Side-chain substitutions in a minibinder against a rosid SKP1-like protein

The surface covered by the starting binder was a mostly helical stretch in the C-terminal half of a SKP1-like protein from rosids, mixing nonpolar side chains with polar and charged ones. The 70-residue binder laid two helices against it. All structures and binding effects below were computed from models, and none was measured.

Target: MASSTSKKVTLKSSDGVIFVVDEAVALKSQTIKNMIEDDCADGEIPIPGVTGNTLAKVLEFCTKHVDDKDDELPTKFKDWDANFAKVDQNTLYYLTLAANFLNIKSLLGLMCQTVADMIKGKSPEEIRKTFNIENDFTPEEEEEIRRENAWAFN

Starting binder: DSEEDLERYEEILEALKKAYEAAKEALEELEEEGDPEDEDEIEQLKEFMLVLKIMIEYLEELIEEAKEKQ

In silico complex, binder last:
């Protein structure tokens, strides 16, 4: 059901996936806000460097937090945020890059907390193993993941 | 509570810096060996270190802002 605002923004991921969202959701990204204010795209706003899989996760977060003040680390939806962040390490990597590029401070803060929690109490060697565990793909699988700019879930 | 937030931010920052140093050490070891089979791991470490640097800079900004509010 559309919101009472009826304003929609069309976003296009780097691999061509189209997302139509409420403008309020899109405006959680300062980068997208700047693009809208500059009238850079008539119709579709391209989001370079962010695959559809990653952008879908970003927009899910922005939708949940659409009414928040988001210049701080998130505290309002602790259980939801913790569950949202239960993704593999490569997805955390891509979400962090996307949050930084799209300038979504609350998402970047959540990624920071998640990574810190993963490494708390670990030795340097254990940290290396945590971030290398996803490296057993075949060359074909690696190419597909790189093309989509997302790591396949195991 | 701003004092609790500052302690939380600093704890996160310390953890991220620890991860950055661990990744840097691993990268130096792999580059010294020069094994071509490690090329993908080296690239992944460099990308991870970039992510950690982004996070560290963000946390340092938050900590500075929190201290100004005191």

Each step substituted binder residues in the template, meaning the best design so far, and was compared with that template.

Step 1. Y9D + Y58K was predicted to bind worse. Binder Tyr9, in helix 1, had rested on target Leu73. Tyr58, in helix 2, had covered target Lys105, Leu108, Gly109 and Cys112 and hydrogen-bonded to the Lys105 backbone. The variant could not be placed reliably, perhaps because charged groups replaced rings on largely nonpolar surfaces.

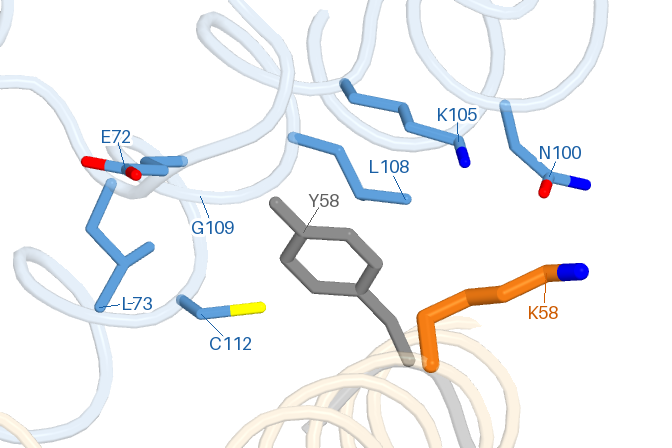
Y58K overlaid on the template's pose near target Lys105, Leu108 and Cys112, with the old side chain gray, the new one orange and target residues blue. The close-ups each come from a single predicted structure, whose polar contacts are dashed; the text follows the consensus of the predictions, so the two can differ.

Step 2. For R8I + E11D, the predicted effect was negative. In helix 1, Arg8 had lain against target Leu73 and Glu11 had formed a salt bridge with target Lys120. The shorter aspartate may have fallen short of the lysine, but no dependable pose emerged, and either substitution could have been responsible.

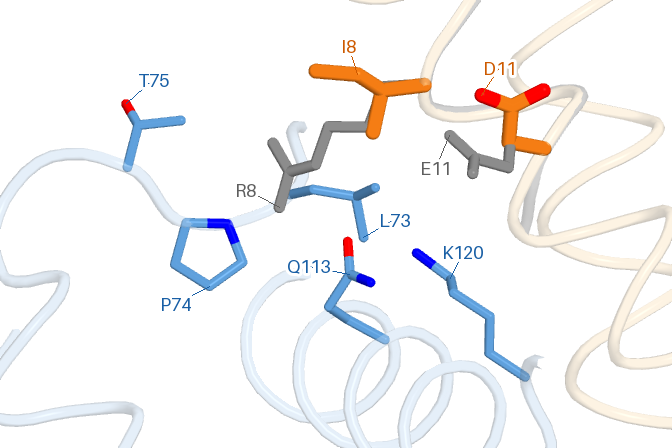
R8I + E11D overlaid on the template's pose near target Leu73, Gln113 and Lys120.

Step 3. I12V + L16A was predicted to destabilize the complex. Binder Ile12 had fitted against target Cys112, Gln113 and Ala116, and Leu16, a turn further along, against Val115. The binding mode became uncertain. Both replacements removed carbon, probably leaving the interface underfilled.

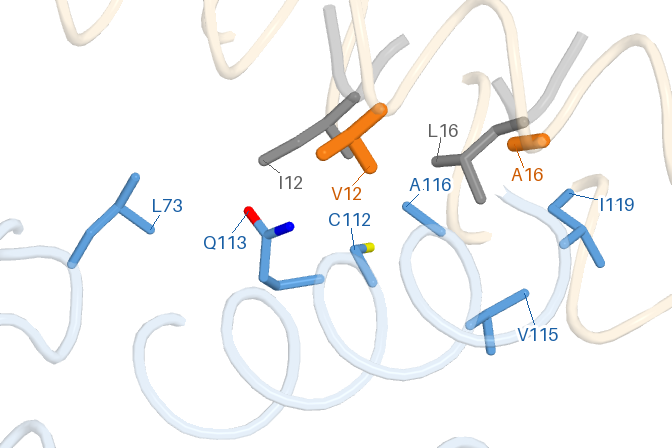
I12V + L16A beside target Cys112, Gln113, Val115 and Ala116.

Step 4. F48I + I54N was disfavored by the calculation. In helix 2, Phe48 had met target Phe131 and Ile54 had leaned on target Asn100. No clear placement was found. Losing an aromatic pairing or introducing a polar amide could each have weakened the packing.

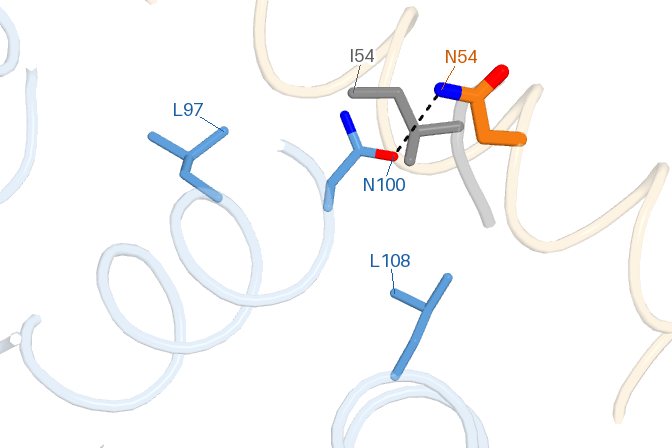
I54N beside target Leu97, Asn100 and Leu108.

Step 5. L16Y alone was predicted to bind worse. Binder Leu16 had contacted target Val115, whereas the tyrosine variant found no well-defined pose. A bulky ring with a polar tip probably fitted this nonpolar site poorly, and step 3 hinted that a much smaller residue was no better suited.

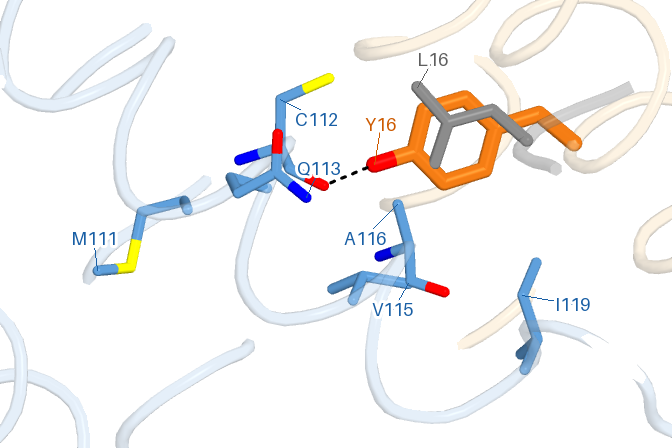
L16Y beside target Val115, Ala116 and Ile119.

Step 6. With F48L + Y58H, the predicted effect was about neutral. Binder Leu48 kept target Phe131 and added Tyr93. His58 stayed on target Lys105 and Leu108 but lost Gly109, Cys112 and the backbone hydrogen bond. The salt bridge from binder Glu29 to target Arg128 also disappeared. Leucine and a smaller ring seemed tolerable together, and the template was retained.

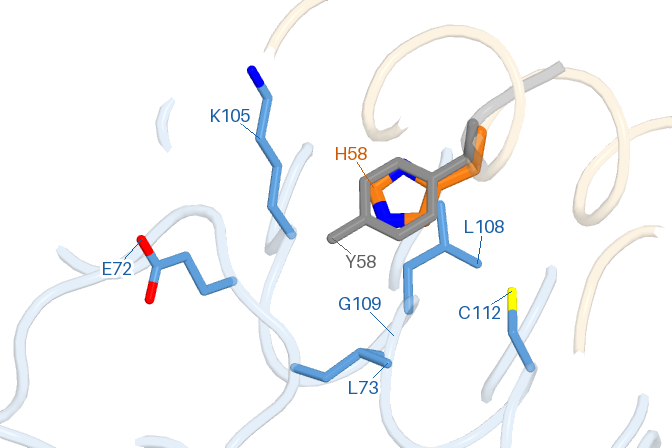
Y58H beside target Lys105, Leu108, Gly109 and Cys112.

Step 7. R8H was neither favored nor disfavored, leaving the template unchanged. Binder His8 exchanged arginine's contact with target Leu73 for a hydrogen bond to Gln113. The pose shifted, and binder Tyr9 also left Leu73. The polar gain may have offset the lost packing.

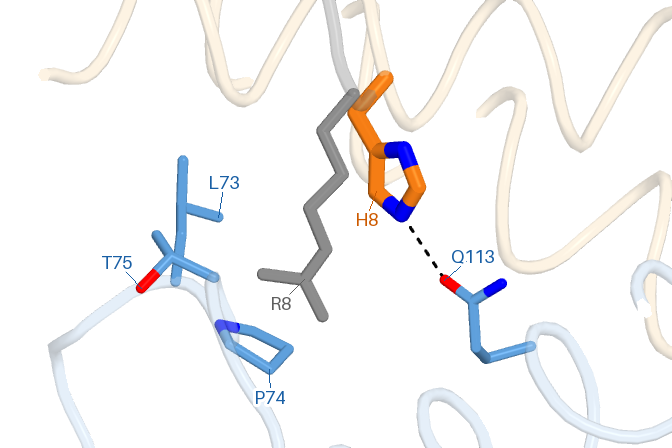
R8H beside target Leu73 and Gln113.

Step 8. L52Q had a negative predicted effect. Binder Leu52, in helix 2, had only grazed target Val115, yet the variant lacked a reliable pose. So slight a contact did not explain the result. Leucine may have supported the binder's own core, where an amide would be costly to bury.

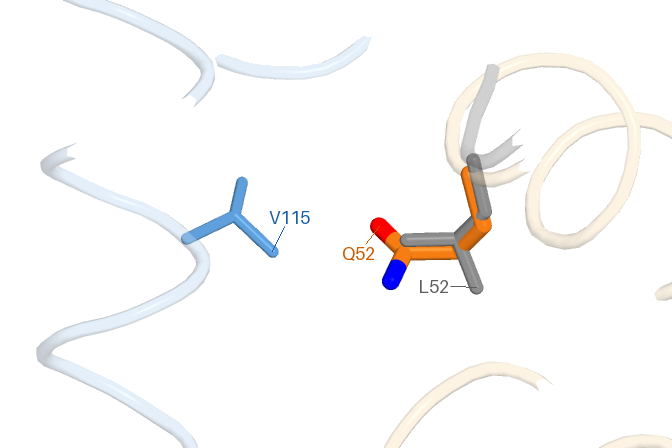
L52Q overlaid on the template's pose near target Val115.

Step 9. I54V + M55K was predicted to destabilize the complex severely. Binder Ile54 had touched target Asn100, while Met55 had nestled among target Thr96, Met111, Cys112 and Val115. No convincing pose remained. Burying a lysine charge in that mostly nonpolar pocket was the likelier cause, although the two substitutions were not separated.

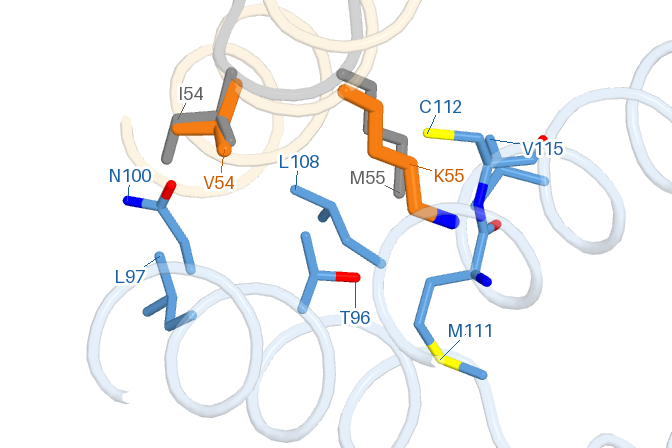
I54V + M55K overlaid on the template's pose near target Thr96, Asn100, Met111 and Val115.

Step 10. K18A + L52I was predicted to bind about as well as the template, which was kept. Binder Lys18, in helix 1, had hydrogen-bonded to the target's Lys122 backbone and touched Ile127, while alanine made no lasting contact. Ile52 brushed target Val115 as leucine had. The lysine thus seemed dispensable, and position 52 accepted another nonpolar residue.

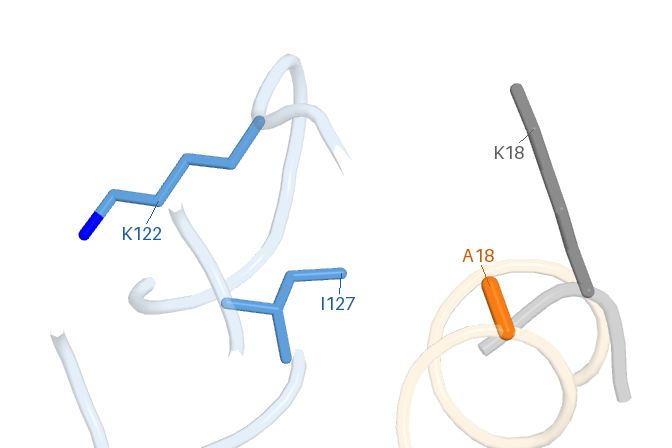
K18A beside target Lys122 and Ile127.

Step 11. A22M + Q44L was disfavored. Binder Ala22, in helix 1, had sat against target Pro124 and Ile127, and Gln44, in helix 2, had hydrogen-bonded to target Asn135. The modelled placement became unreliable. Methionine may have crowded a close approach, and leucine's side chain could not form a hydrogen bond.

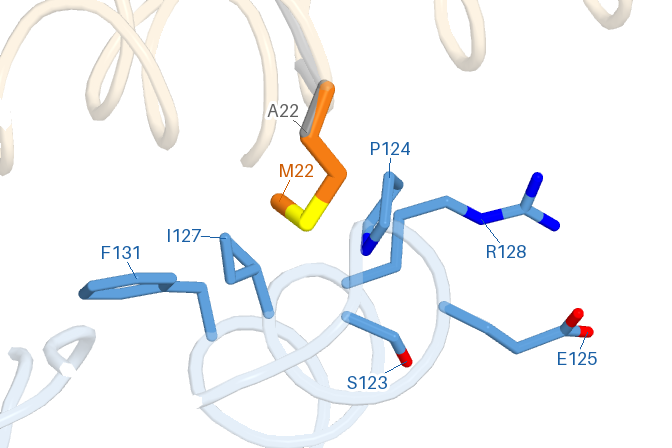
A22M overlaid on the template's pose near target Pro124, Ile127 and Arg128.

Step 12. Y58V + L59G was predicted to bind far worse. Binder Tyr58 had spanned the target helix from Lys105 to Cys112, and Leu59 had also contacted Cys112. The variant had no trustworthy pose. Both replacements stripped away nonpolar surface, and glycine may also have loosened helix 2.

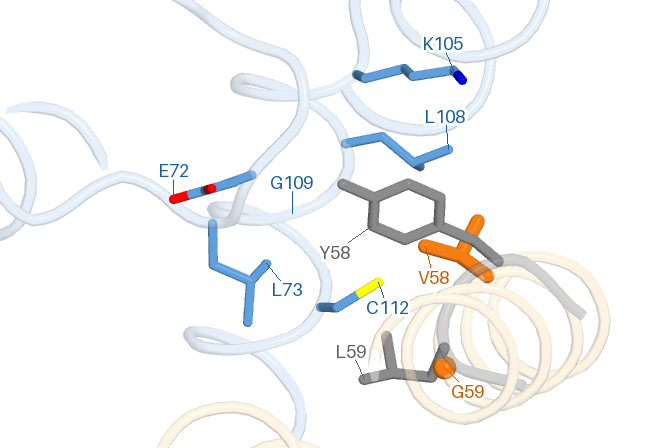
Y58V + L59G overlaid on the template's pose near target Lys105, Leu108 and Cys112.

Step 13. For K18Y, the predicted effect was positive, and the variant became the template. Binder Tyr18 gave up lysine's hydrogen bond to the target's Lys122 backbone but lay across Pro124 as well as Ile127. The pose shifted, bringing binder Phe48 onto Ile127 and parting Arg8 from target Leu73. A broad ring probably covered this nonpolar patch better than lysine or alanine.

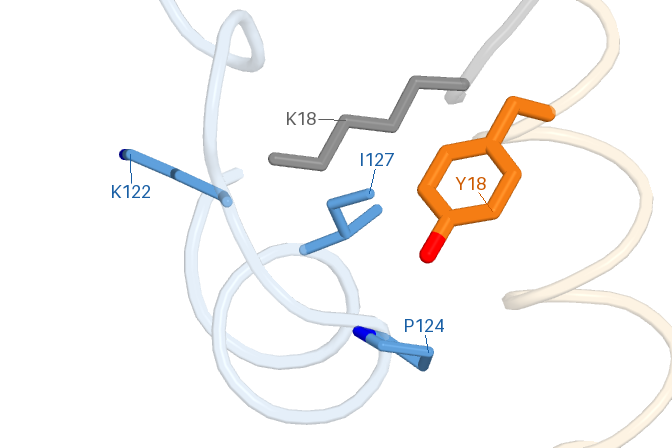
K18Y beside target Lys122, Pro124 and Ile127.

Step 14. A15L + E47F was predicted to stabilize the complex greatly and was carried forward. In helix 1, Ala15 had hardly reached target Ile119, whereas Leu15 pressed on Ala116 and Lys120. In helix 2, Glu47 had contacted target Tyr93 and Ile133 and hydrogen-bonded to Asn135, but lay near the like-charged Glu142. Phe47 instead settled against target Tyr93, Tyr94 and Leu97. Binder Tyr18 also gained a hydrogen bond to the target's Lys122 backbone. Added nonpolar burial and relief of repulsion probably both helped.

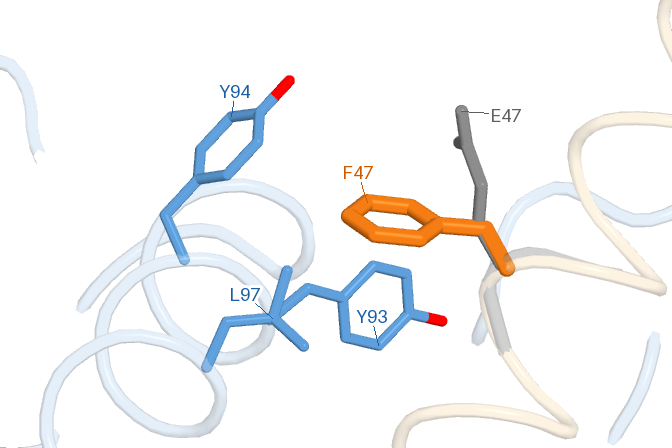
E47F beside target Tyr93, Tyr94 and Leu97, with the old binder laid onto the new pose.

Step 15. A22F + E25Y was strongly disfavored. Binder Ala22 had touched only target Pro124, and Glu25 had no steady partner. Phe22 added target Ile127, Arg128, Ile133, Phe137 and Ile145, and Tyr25 also reached the last two. Elsewhere, binder Tyr18 lost its hydrogen bond, Leu16 left target Ala116, and Ala19 left Ile127. The new contacts did not explain the outcome, but the bulky rings may have disturbed the seating of helix 1.

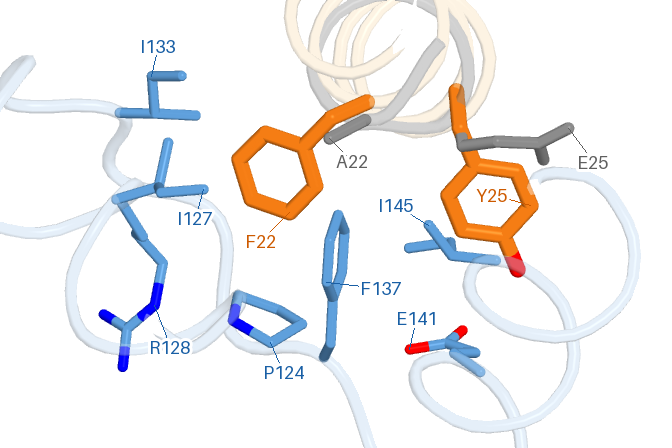
A22F + E25Y beside target Pro124, Arg128, Phe137 and Ile145.

Step 16. E33R + Y58F was predicted to bind better and became the template. Binder Glu33, in helix 1, had made no steady contact, while Arg33 sat near the like-charged target Arg128, which offered no obvious benefit. Phe58 kept tyrosine's packing from target Lys105 to Cys112 without the hydrogen bond, and binder Ile54 gained target Trp151. The ring apparently mattered more than its hydroxyl, though neither substitution could be credited alone.

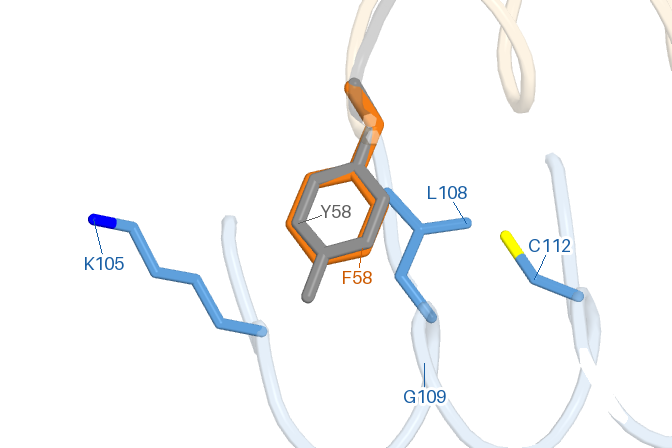
Y58F beside target Lys105, Leu108, Gly109 and Cys112, with the old binder laid onto the new pose.

Step 17. Y18H + F47E had a negative predicted effect. Binder His18 only skimmed target Pro124 and Ile127 and lacked tyrosine's backbone hydrogen bond. Phe47 had contacted target Tyr93, Leu97, Asn135 and Phe137, whereas glutamate met Tyr93 and Ile133 and again approached Glu142. Binder Leu15 and Leu16 also lost target Ala116. Thinner packing and renewed repulsion were plausible causes, consistent with steps 13 and 14.

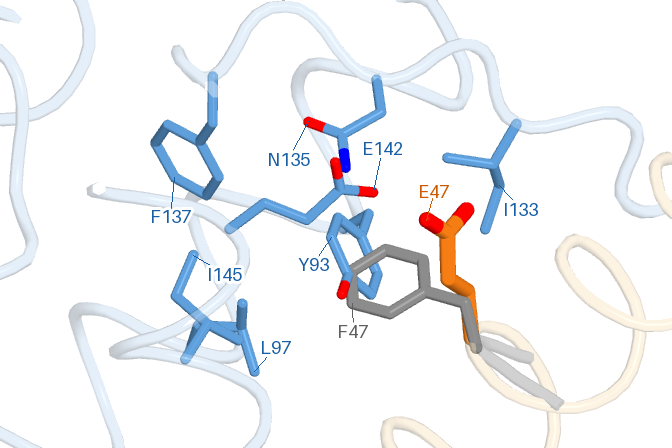
F47E beside target Tyr93, Leu97, Ile133 and Glu142.

Step 18. A26Q left predicted binding essentially unchanged and was not adopted. In helix 1, Gln26 lay against target Arg128, which alanine had scarcely reached, and binder Arg33 no longer sat close to that arginine. Binder Gln44 lost target Asn132, however, and Leu50 lost Phe153. These changes may have cancelled out.

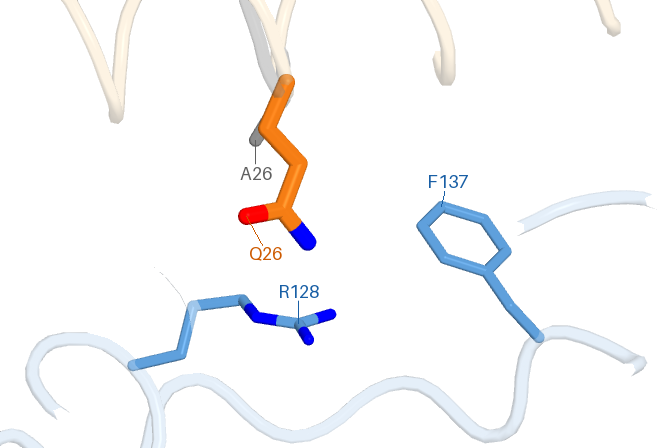
A26Q beside target Arg128 and Phe137, with the old binder laid onto the new pose.

The best design was the template from step 16, carrying A15L + K18Y + E33R + E47F + Y58F. It had a confidently modelled interface and was predicted to bind far better than the starting binder.

Final binder: DSEEDLERYEEILELLKYAYEAAKEALEELEERGDPEDEDEIEQLKFFMLVLKIMIEFLEELIEEAKEKQ

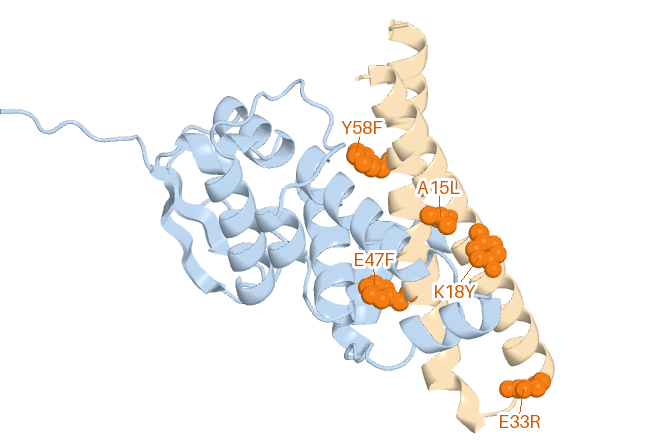
The whole final complex, with the target pale blue, the binder pale orange and side chains that differ from the start as orange spheres.

Overall, the predictions favored well-fitted nonpolar side chains along both binder helices. On helix 1, these were Ile12, Leu15 and Leu16 around target Ala116, with Tyr18 over target Pro124 and Ile127. On helix 2, they were Phe47 by target Tyr93 and Leu97, phenylalanine or leucine at 48 against Phe131, Met55 in the pocket by Met111 and Val115, and a ring at 58 over Leu108 and Gly109, backed by Leu59. Binder position 52 appeared to need a nonpolar residue despite little target contact. Glu11 and Gln44 supplied polar links to target Lys120 and Asn135, while positions 8 and 26 tolerated a polar replacement.

The calculations disfavored tyrosine at binder position 16 and glutamine at 52. With less certainty, because the evidence came from paired substitutions, they also argued against bulk at 22, an acid at 47 near target Glu142, lysine at 55 or 58, and trimming the side chains that covered target Cys112 and Val115.